Side-chain changes in a minibinder for a Chloroflexota DUF493 protein

The surface covered by this binder was a patch of beta strands and an adjoining loop on a DUF493 domain-containing protein from Chloroflexota. Nonpolar isoleucine, methionine and leucine side chains shared the patch with a tyrosine, several serines and positively charged residues. The binder, an 81-residue miniprotein, met it mainly through its first helix.

Target sequence: MTEVDKSELRYPIVFPIKVIGLDEPDFEDFAVEIVRRHVPELLEENILSRLSSGEKYRSVSFQFIAESRAQVDELYAELTSHKRVLMIL

Starting binder sequence: HLSLREQTLIASKILLEDVKIAKPFLKDTLDKYREYMVDTTVGGRTFRVYFSLAEFDETIKKLEEAKKNPKLFEKYGFQIQ

Backbone model:
């Protein structure tokens, strides 16, 4: 039994992520556009935006049903390809 | 061309700041043991730190030490790929 086999057996799952970057006027829309390309069924109630204490950083939180590890890996790869994305939690 | 030691020192500094930035965004979690990951790439190598809220202060202390002595990075269980 390989780790890949175990990983596939756990999907579909509820997958929460937080996308963190500098608080700029269009950061939320930027993050939402990327996530929606990988999760077209994303609903407004699945998105929450918050500022950090000090108001420098913005977190856009997403919660969605991930269908496979490949979907998650591809989303992560696209998000991290952008320098505006500081970290994903 | 940076050595592994130099890359690890730079990565430890970056990851320490990332963990600190993450904390206020994790306060609403119900599971203090839920594992989070931060990573960075320096010189073609990926450096990873897994942590939970339960381990937050310990993780900060370990990264502060690794920032001064990069050999501690892997000894503390952090990953290089």
């Amino acid at each position: 039994m390989t780790e890949v086999d175990k990983s596939e057996l756990r999907y579909p799952i509820v997958f929460p992520i937080k996308v963190i970057g500098l608080d700029e006027p269009d950061f939320e829309d930027f993050a939402v556009e990327i996530v929606r390309r990988h999760v077209p069924e994303l609903l407004e109630e699945n998105i929450l935006s918050r500022l950090s204490s000090g108001e420098k950083y913005r977190s856009v939180s997403f919660q969605f049903i991930a269908e496979s590890r490949a979907q998650v890996d591809e989303l992560y790869a696209e998000l991290t390809s952008h320098k505006r994305v500081l970290m994903i939690l | 061309h940076l050595s592994l030691r130099e890359q690890t020192l730079i990565a430890s500094k970056i990851l320490l700041e990332d963990v600190k930035i993450a904390k206020p965004f994790l306060k609403d979690t119900l599971d203090k043991y839920r594992e989070y990951m931060v990573d960075t790439t320096v010189g073609g190598r990926t450096f990873r730190v897994y942590f939970s809220l339960a381990e937050f202060d310990e993780t900060i202390k370990k990264l502060e030490e690794a920032k001064k002595n990069p050999k501690l990075f892997e000894k503390y269980g952090f990953q290089i790929q």

All structures and binding effects described here were computed, not measured. Each mutant carried one new mutation and was compared with the baseline, meaning the best design up to that point.

A22W, in the binder's first helix, underperformed the starting design in silico. The small methyl group of Ala22 had rested against target Leu89. With tryptophan there, the complex could not be modelled with confidence, so its contacts could not be trusted. A lack of room for the large ring was a plausible cause.

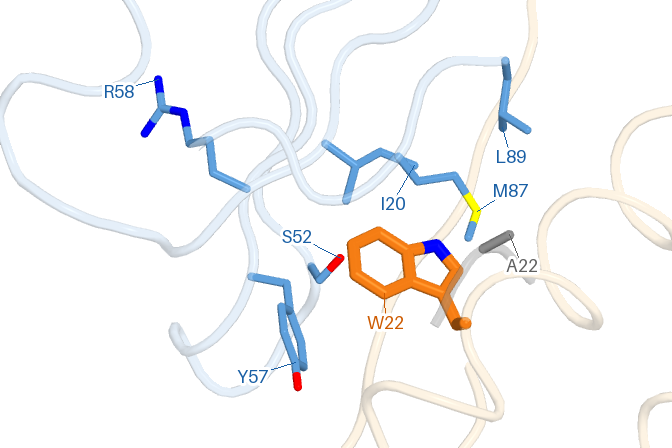
A22W is shown with the old side chain in gray, the new one in orange, and target residues including Ile20, Met87 and Leu89 in blue. Only one of the repeated predictions is pictured each time, with dashes for its possible hydrogen bonds; only those that persist from model to model count as bonds in the text.

P24E, in the same helix, was predicted to be strongly beneficial. Pro24 had only grazed target Ser52, whereas glutamate lay against Ser52 and Ser53 and hydrogen-bonded to both the side chain and backbone of Ser53. A carboxylate suits a loop rich in hydrogen-bond donors, and removing proline may also have steadied the helix. Elsewhere, target Lys18 gained contact with binder Leu26 and lost its salt bridge to binder Asp28. This mutant became the baseline.

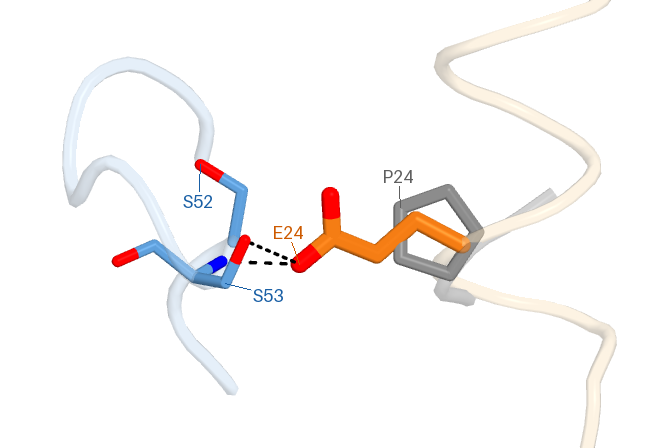
P24E is shown with target Ser52 and Ser53.

D18K, earlier in that helix, was expected to enhance affinity. Binder Asp18 had touched only target Met87. Lysine kept that contact, reached target Leu86 and hydrogen-bonded to its backbone, while binder Phe25 picked up contact with target Arg50. Lysine's long hydrocarbon stem can lie along nonpolar residues while its amino group finds a backbone carbonyl, which may explain the gain. D18K joined P24E in the baseline.

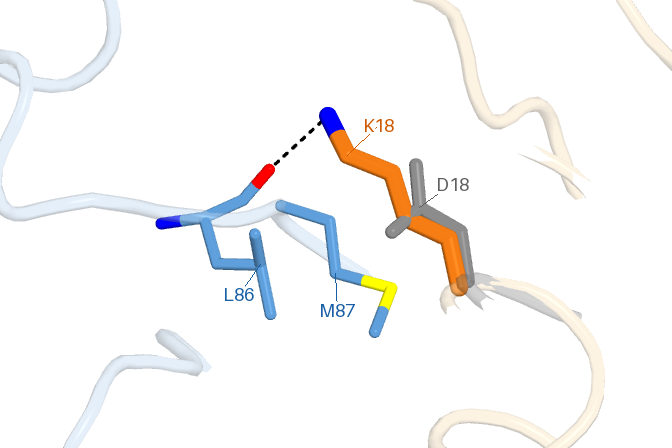
D18K is shown with target Leu86 and Met87.

For L26M, also in the first helix, predicted affinity was lower. Methionine touched the same target residues as leucine, Lys18 and Leu89, and binder Ala22 even gained contact with target Met87. The contacts therefore did not explain the drop, although a flexible, unbranched chain may have fitted less snugly.

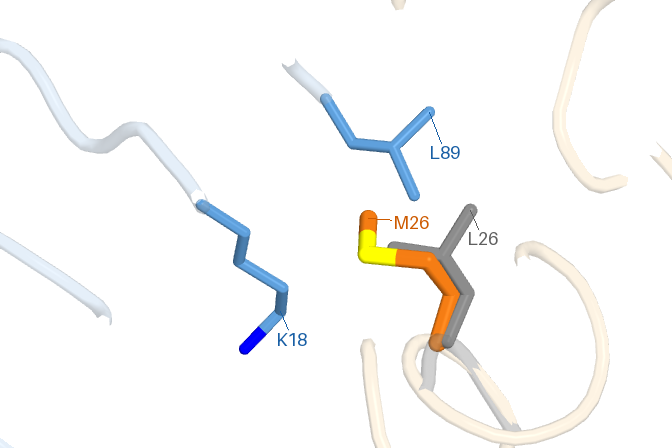
L26M is shown with target Lys18 and Leu89.

L26A had a negative predicted effect. Alanine scarcely reached target Lys18 and Leu89, and binder Val38, in the first strand, lost contact with target Met87. Leucine's extra carbons probably filled space between the two proteins that a methyl group left open.

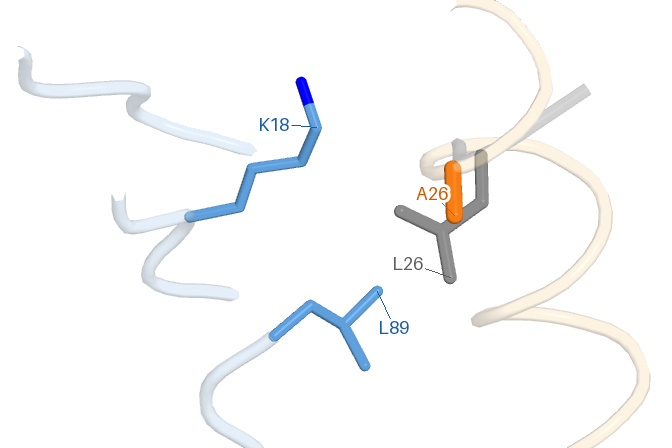
L26A is shown with target Lys18 and Leu89.

I21F, in the first helix, was predicted to be deleterious. Ile21 had sat against target Tyr57 and Met87, and phenylalanine added Ile20 to these. However, the hydrogen bonds from binder Glu17 to target Tyr57 and from binder Lys18 to target Leu86 disappeared, as did the contact of binder Glu24 with target Ser52. The ring seemed to gain its reach at its neighbors' expense.

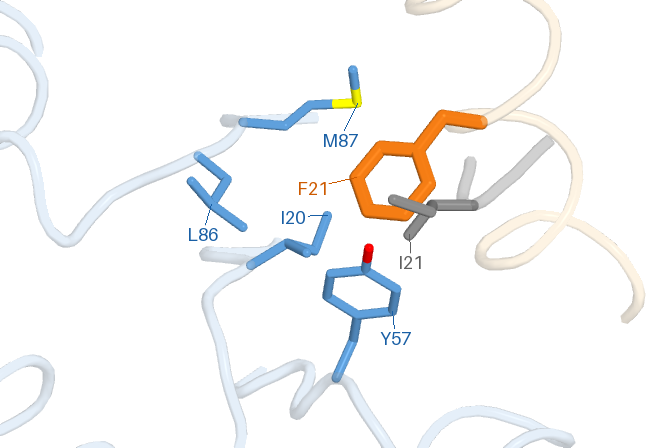
I21F is shown with target Ile20, Tyr57, Leu86 and Met87.

A22Y underperformed the baseline by a wide margin in silico. As with tryptophan, replacing the alanine beside target Leu89 left no reliable model of the complex. Together, the two aromatic mutants suggested that the helix lay too close to the target here to admit a ring.

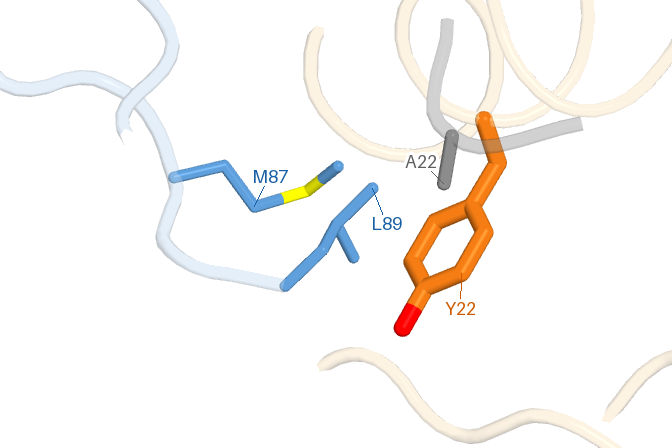
A22Y is shown with target Met87 and Leu89.

I21L was predicted to be neutral. Leucine retained the contacts with target Tyr57 and Met87 and added Ile20, but binder Glu17 lost its hydrogen bond to Tyr57 and binder Val38 lost touch with Met87. Gains and losses may have cancelled out, with a side chain of isoleucine's size being easier to accommodate than phenylalanine. The baseline kept Ile21.

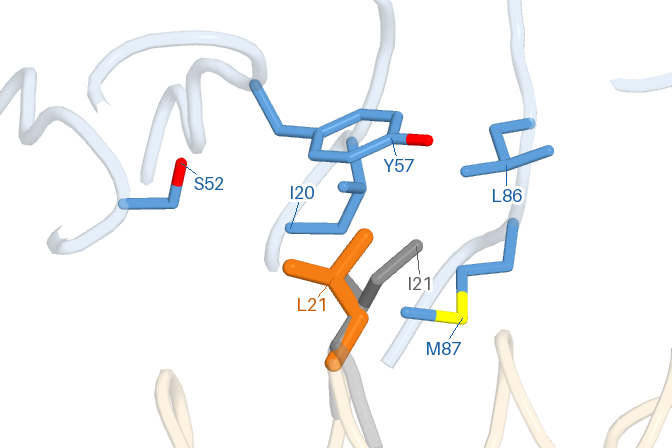
I21L is shown with target residues including Ile20, Tyr57 and Met87.

F25Y, in the first helix, was expected to reduce affinity. Phe25 had nestled among target Ile20, Arg50, Leu51, Ser52, Tyr57, Arg58 and Ser59. Tyrosine hydrogen-bonded to the backbone of Arg50, Ser52, Tyr57 and Ser59 but lost close packing with Leu51, Tyr57 and Arg58. A hydroxyl must give up its bonds to water when buried, and the new bonds apparently did not repay both that cost and the lost packing.

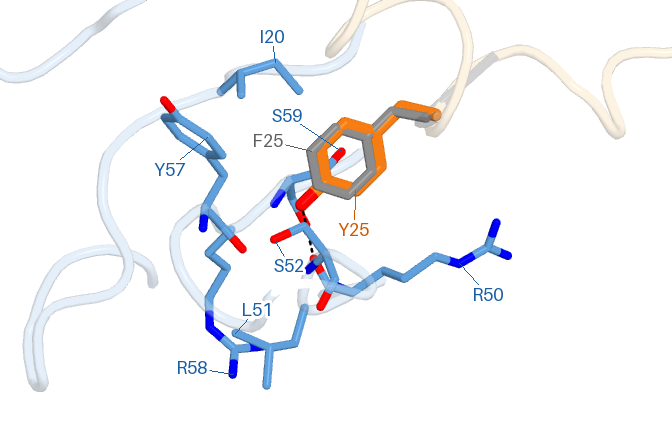
F25Y is shown with target residues including Ile20, Arg50, Ser52, Tyr57 and Ser59.

F56I, in the binder's second helix, outperformed the baseline in silico. Neither phenylalanine nor isoleucine made consistent contact with the target, so the contacts offered no explanation. An indirect effect through the binder's own fold was possible. The mutation was carried forward alongside P24E and D18K.

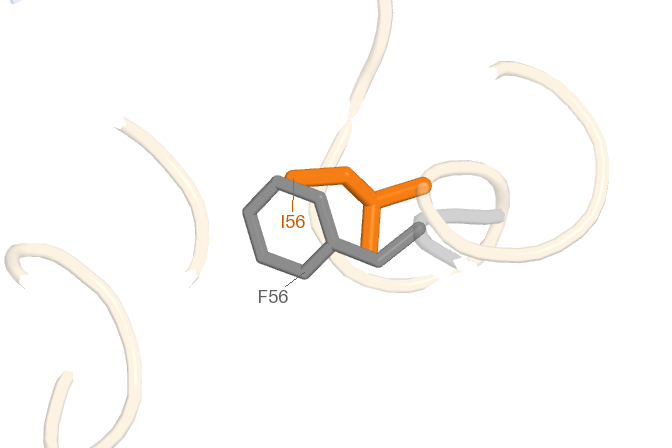
F56I is shown with no target residue close enough to be drawn.

With F25D, predicted affinity was lower than for the new baseline. Aspartate formed salt bridges with target Lys18 and Arg50, hydrogen-bonded to Ser52 and Ser59, and still touched Ile20. Yet the ring's contacts with Leu51, Tyr57 and Arg58 were gone, and binder Glu24 lost its contact with target Ser52 and its bond to the Ser53 backbone. Complementary charge appeared to be a poor substitute for a broad nonpolar surface.

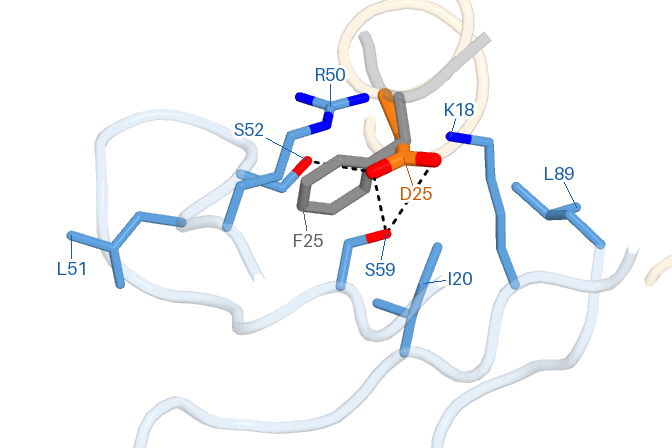
F25D is shown with target residues including Lys18, Ile20, Arg50, Ser52 and Ser59.

L26S was predicted to be deleterious. Where leucine had spanned target Lys18 and Leu89, serine only brushed Leu89. Binder Asp28, in the following loop, gained salt bridges to target Lys18 and Arg50, but these apparently could not make up for the missing nonpolar contact.

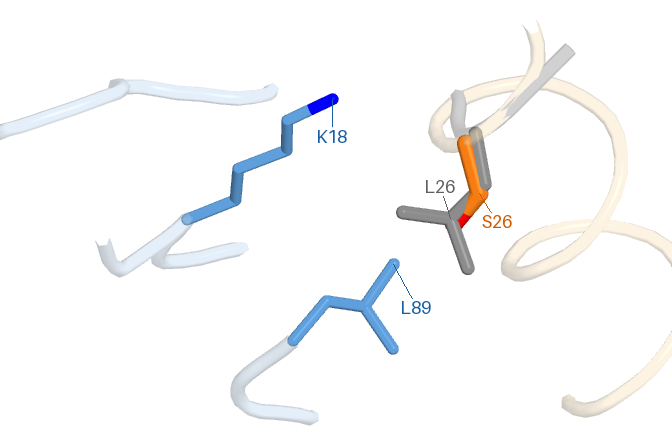
L26S is shown with target Lys18 and Leu89.

The predicted effect of L26Y was negative. Despite its size, tyrosine kept no consistent contact with the target. Binder Lys18 and Ala22 lost their packing with target Leu86 and Leu89, respectively, and binder Glu24 rearranged its hydrogen bonds along target Ser52, Ser53 and Gly54. With smaller, more flexible and bulkier replacements all falling short, leucine's particular shape seemed to matter.

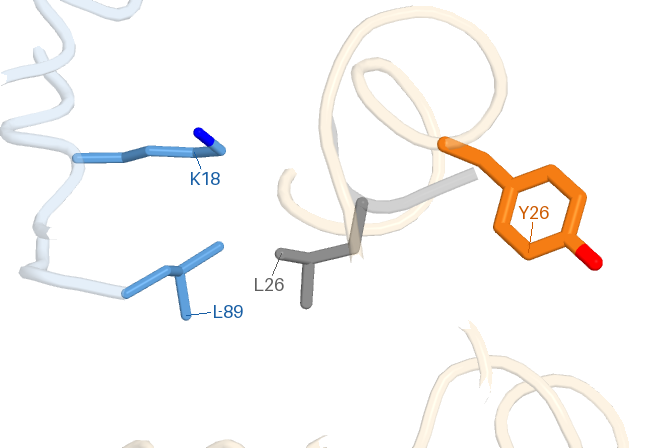
L26Y is shown with target Lys18 and Leu89.

R48S, in the binder's second strand, left predicted affinity about the same. Neither arginine nor serine engaged the target consistently, which probably explained why losing a long, charged side chain mattered so little. Arg48 stayed in the baseline.

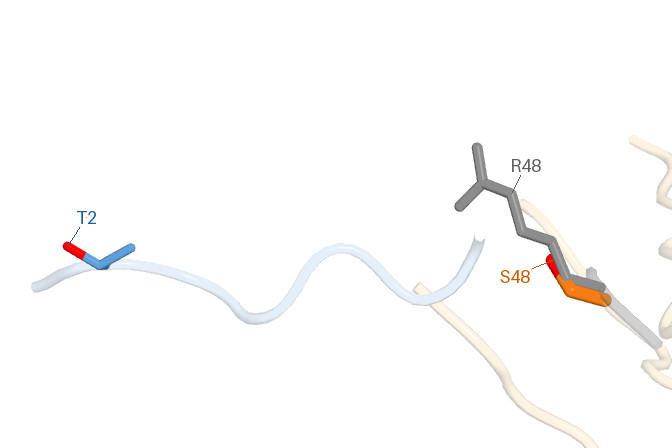
R48S is shown with target Thr2.

F25T underperformed in silico. Of the ring's target partners, threonine retained only Ile20. Binder Glu24 lost its packing with target Ser52 and its bond to the Ser53 backbone, and binder Lys18 no longer lay against target Leu86. A new hydrogen bond from Glu24 to Ser52 and a salt bridge from binder Asp28 to target Arg50 did not offset this. Threonine was probably too small for the site.

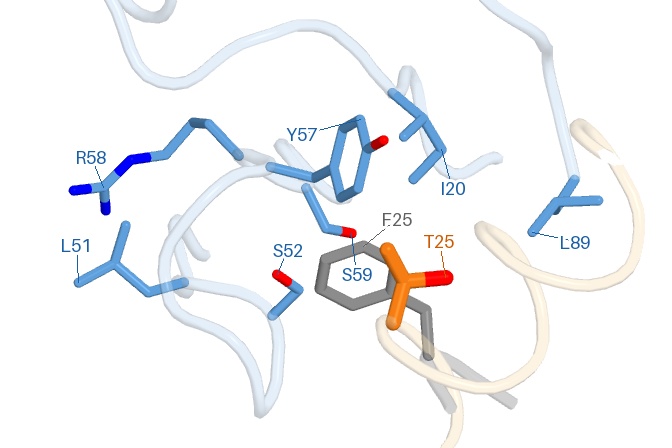
F25T is shown with target residues including Ile20, Leu51, Ser52, Tyr57, Arg58 and Ser59.

R48H was predicted to be neutral. Histidine, like arginine and serine, formed no lasting contact with the target, suggesting that this strand position contributed little to the interface. The baseline was unchanged.

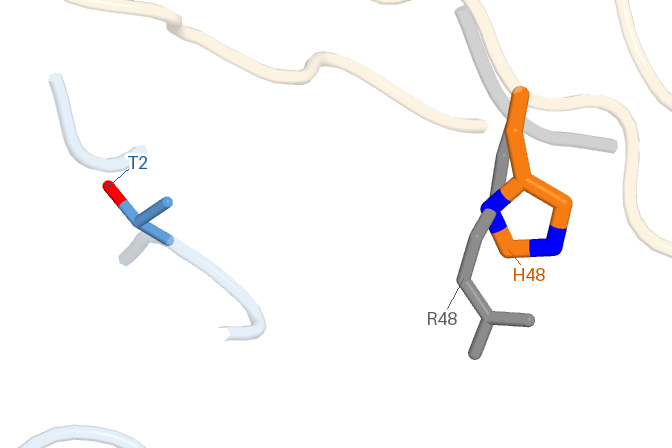
R48H is shown with target Thr2.

R34Y, in a binder loop, performed on a par with the baseline in silico. Arg34 had hydrogen-bonded to the backbone of target Pro16, whereas tyrosine found no regular partner on the target. Binder Ala22 meanwhile gained contact with target Met87. Either the hydrogen bond was worth little or the new contact balanced its loss, and Arg34 was retained.

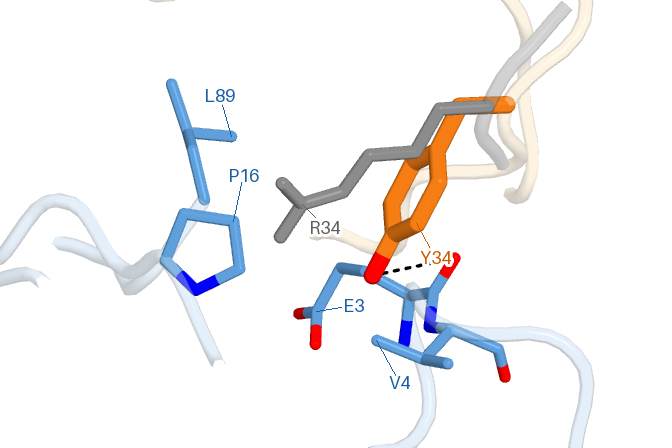
R34Y is shown with target Glu3, Val4, Pro16 and Leu89.

E55M, in the second helix, had no appreciable predicted effect. Neither the charged glutamate nor the nonpolar methionine held a contact with the target, so the swap presumably left the interface alone. It was not carried forward.

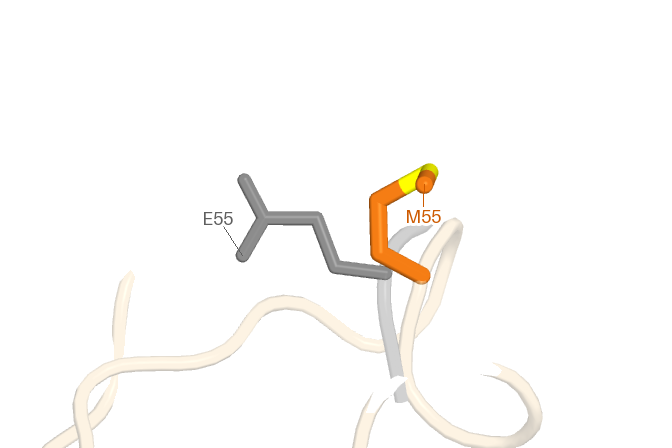
E55M is shown with no target residue close enough to be drawn.

The best design overall combined D18K, P24E and F56I. It far outperformed the starting design in silico, and its interface was modelled with confidence.

Final binder sequence: HLSLREQTLIASKILLEKVKIAKEFLKDTLDKYREYMVDTTVGGRTFRVYFSLAEIDETIKKLEEAKKNPKLFEKYGFQIQ

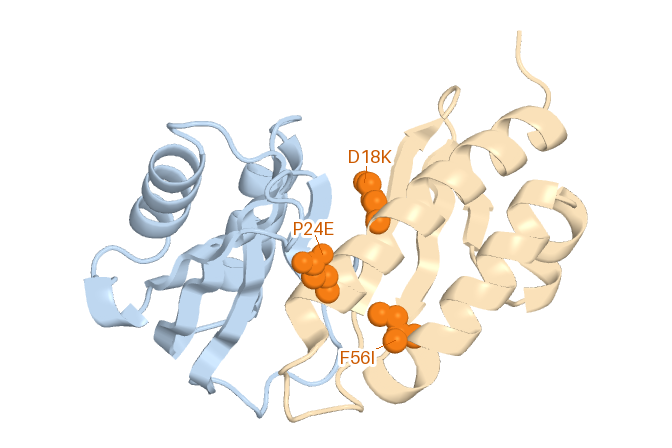
The whole final complex is shown with the target in pale blue, the binder in pale orange and the side chains that differ from the start as orange spheres.

Against this target, the predictions favored a helix with a closely fitted nonpolar face. That meant phenylalanine at binder position 25, among target Ile20, Ser52, Tyr57 and their neighbors, and leucine at 26, against target Lys18 and Leu89. It also meant isoleucine or leucine at 21, beside target Tyr57 and Met87, and a small alanine at 22, facing Leu89. Around this face, the models preferred long polar side chains able to reach the target's backbone: glutamate at 24 for the Ser52–Ser53 loop and lysine at 18 for Leu86. Isoleucine at binder position 56 was favored for reasons the contacts did not reveal, while positions 34, 48 and 55 tolerated the replacements tried.

The predictions argued against aromatic rings at binder positions 21, 22 and 26, against proline at 24, and against shrinking Leu26 or exchanging it for methionine. They also disfavored making Phe25 more polar, even when doing so brought new hydrogen bonds or salt bridges. Polar contacts were favored where they added to the nonpolar fit and left it intact.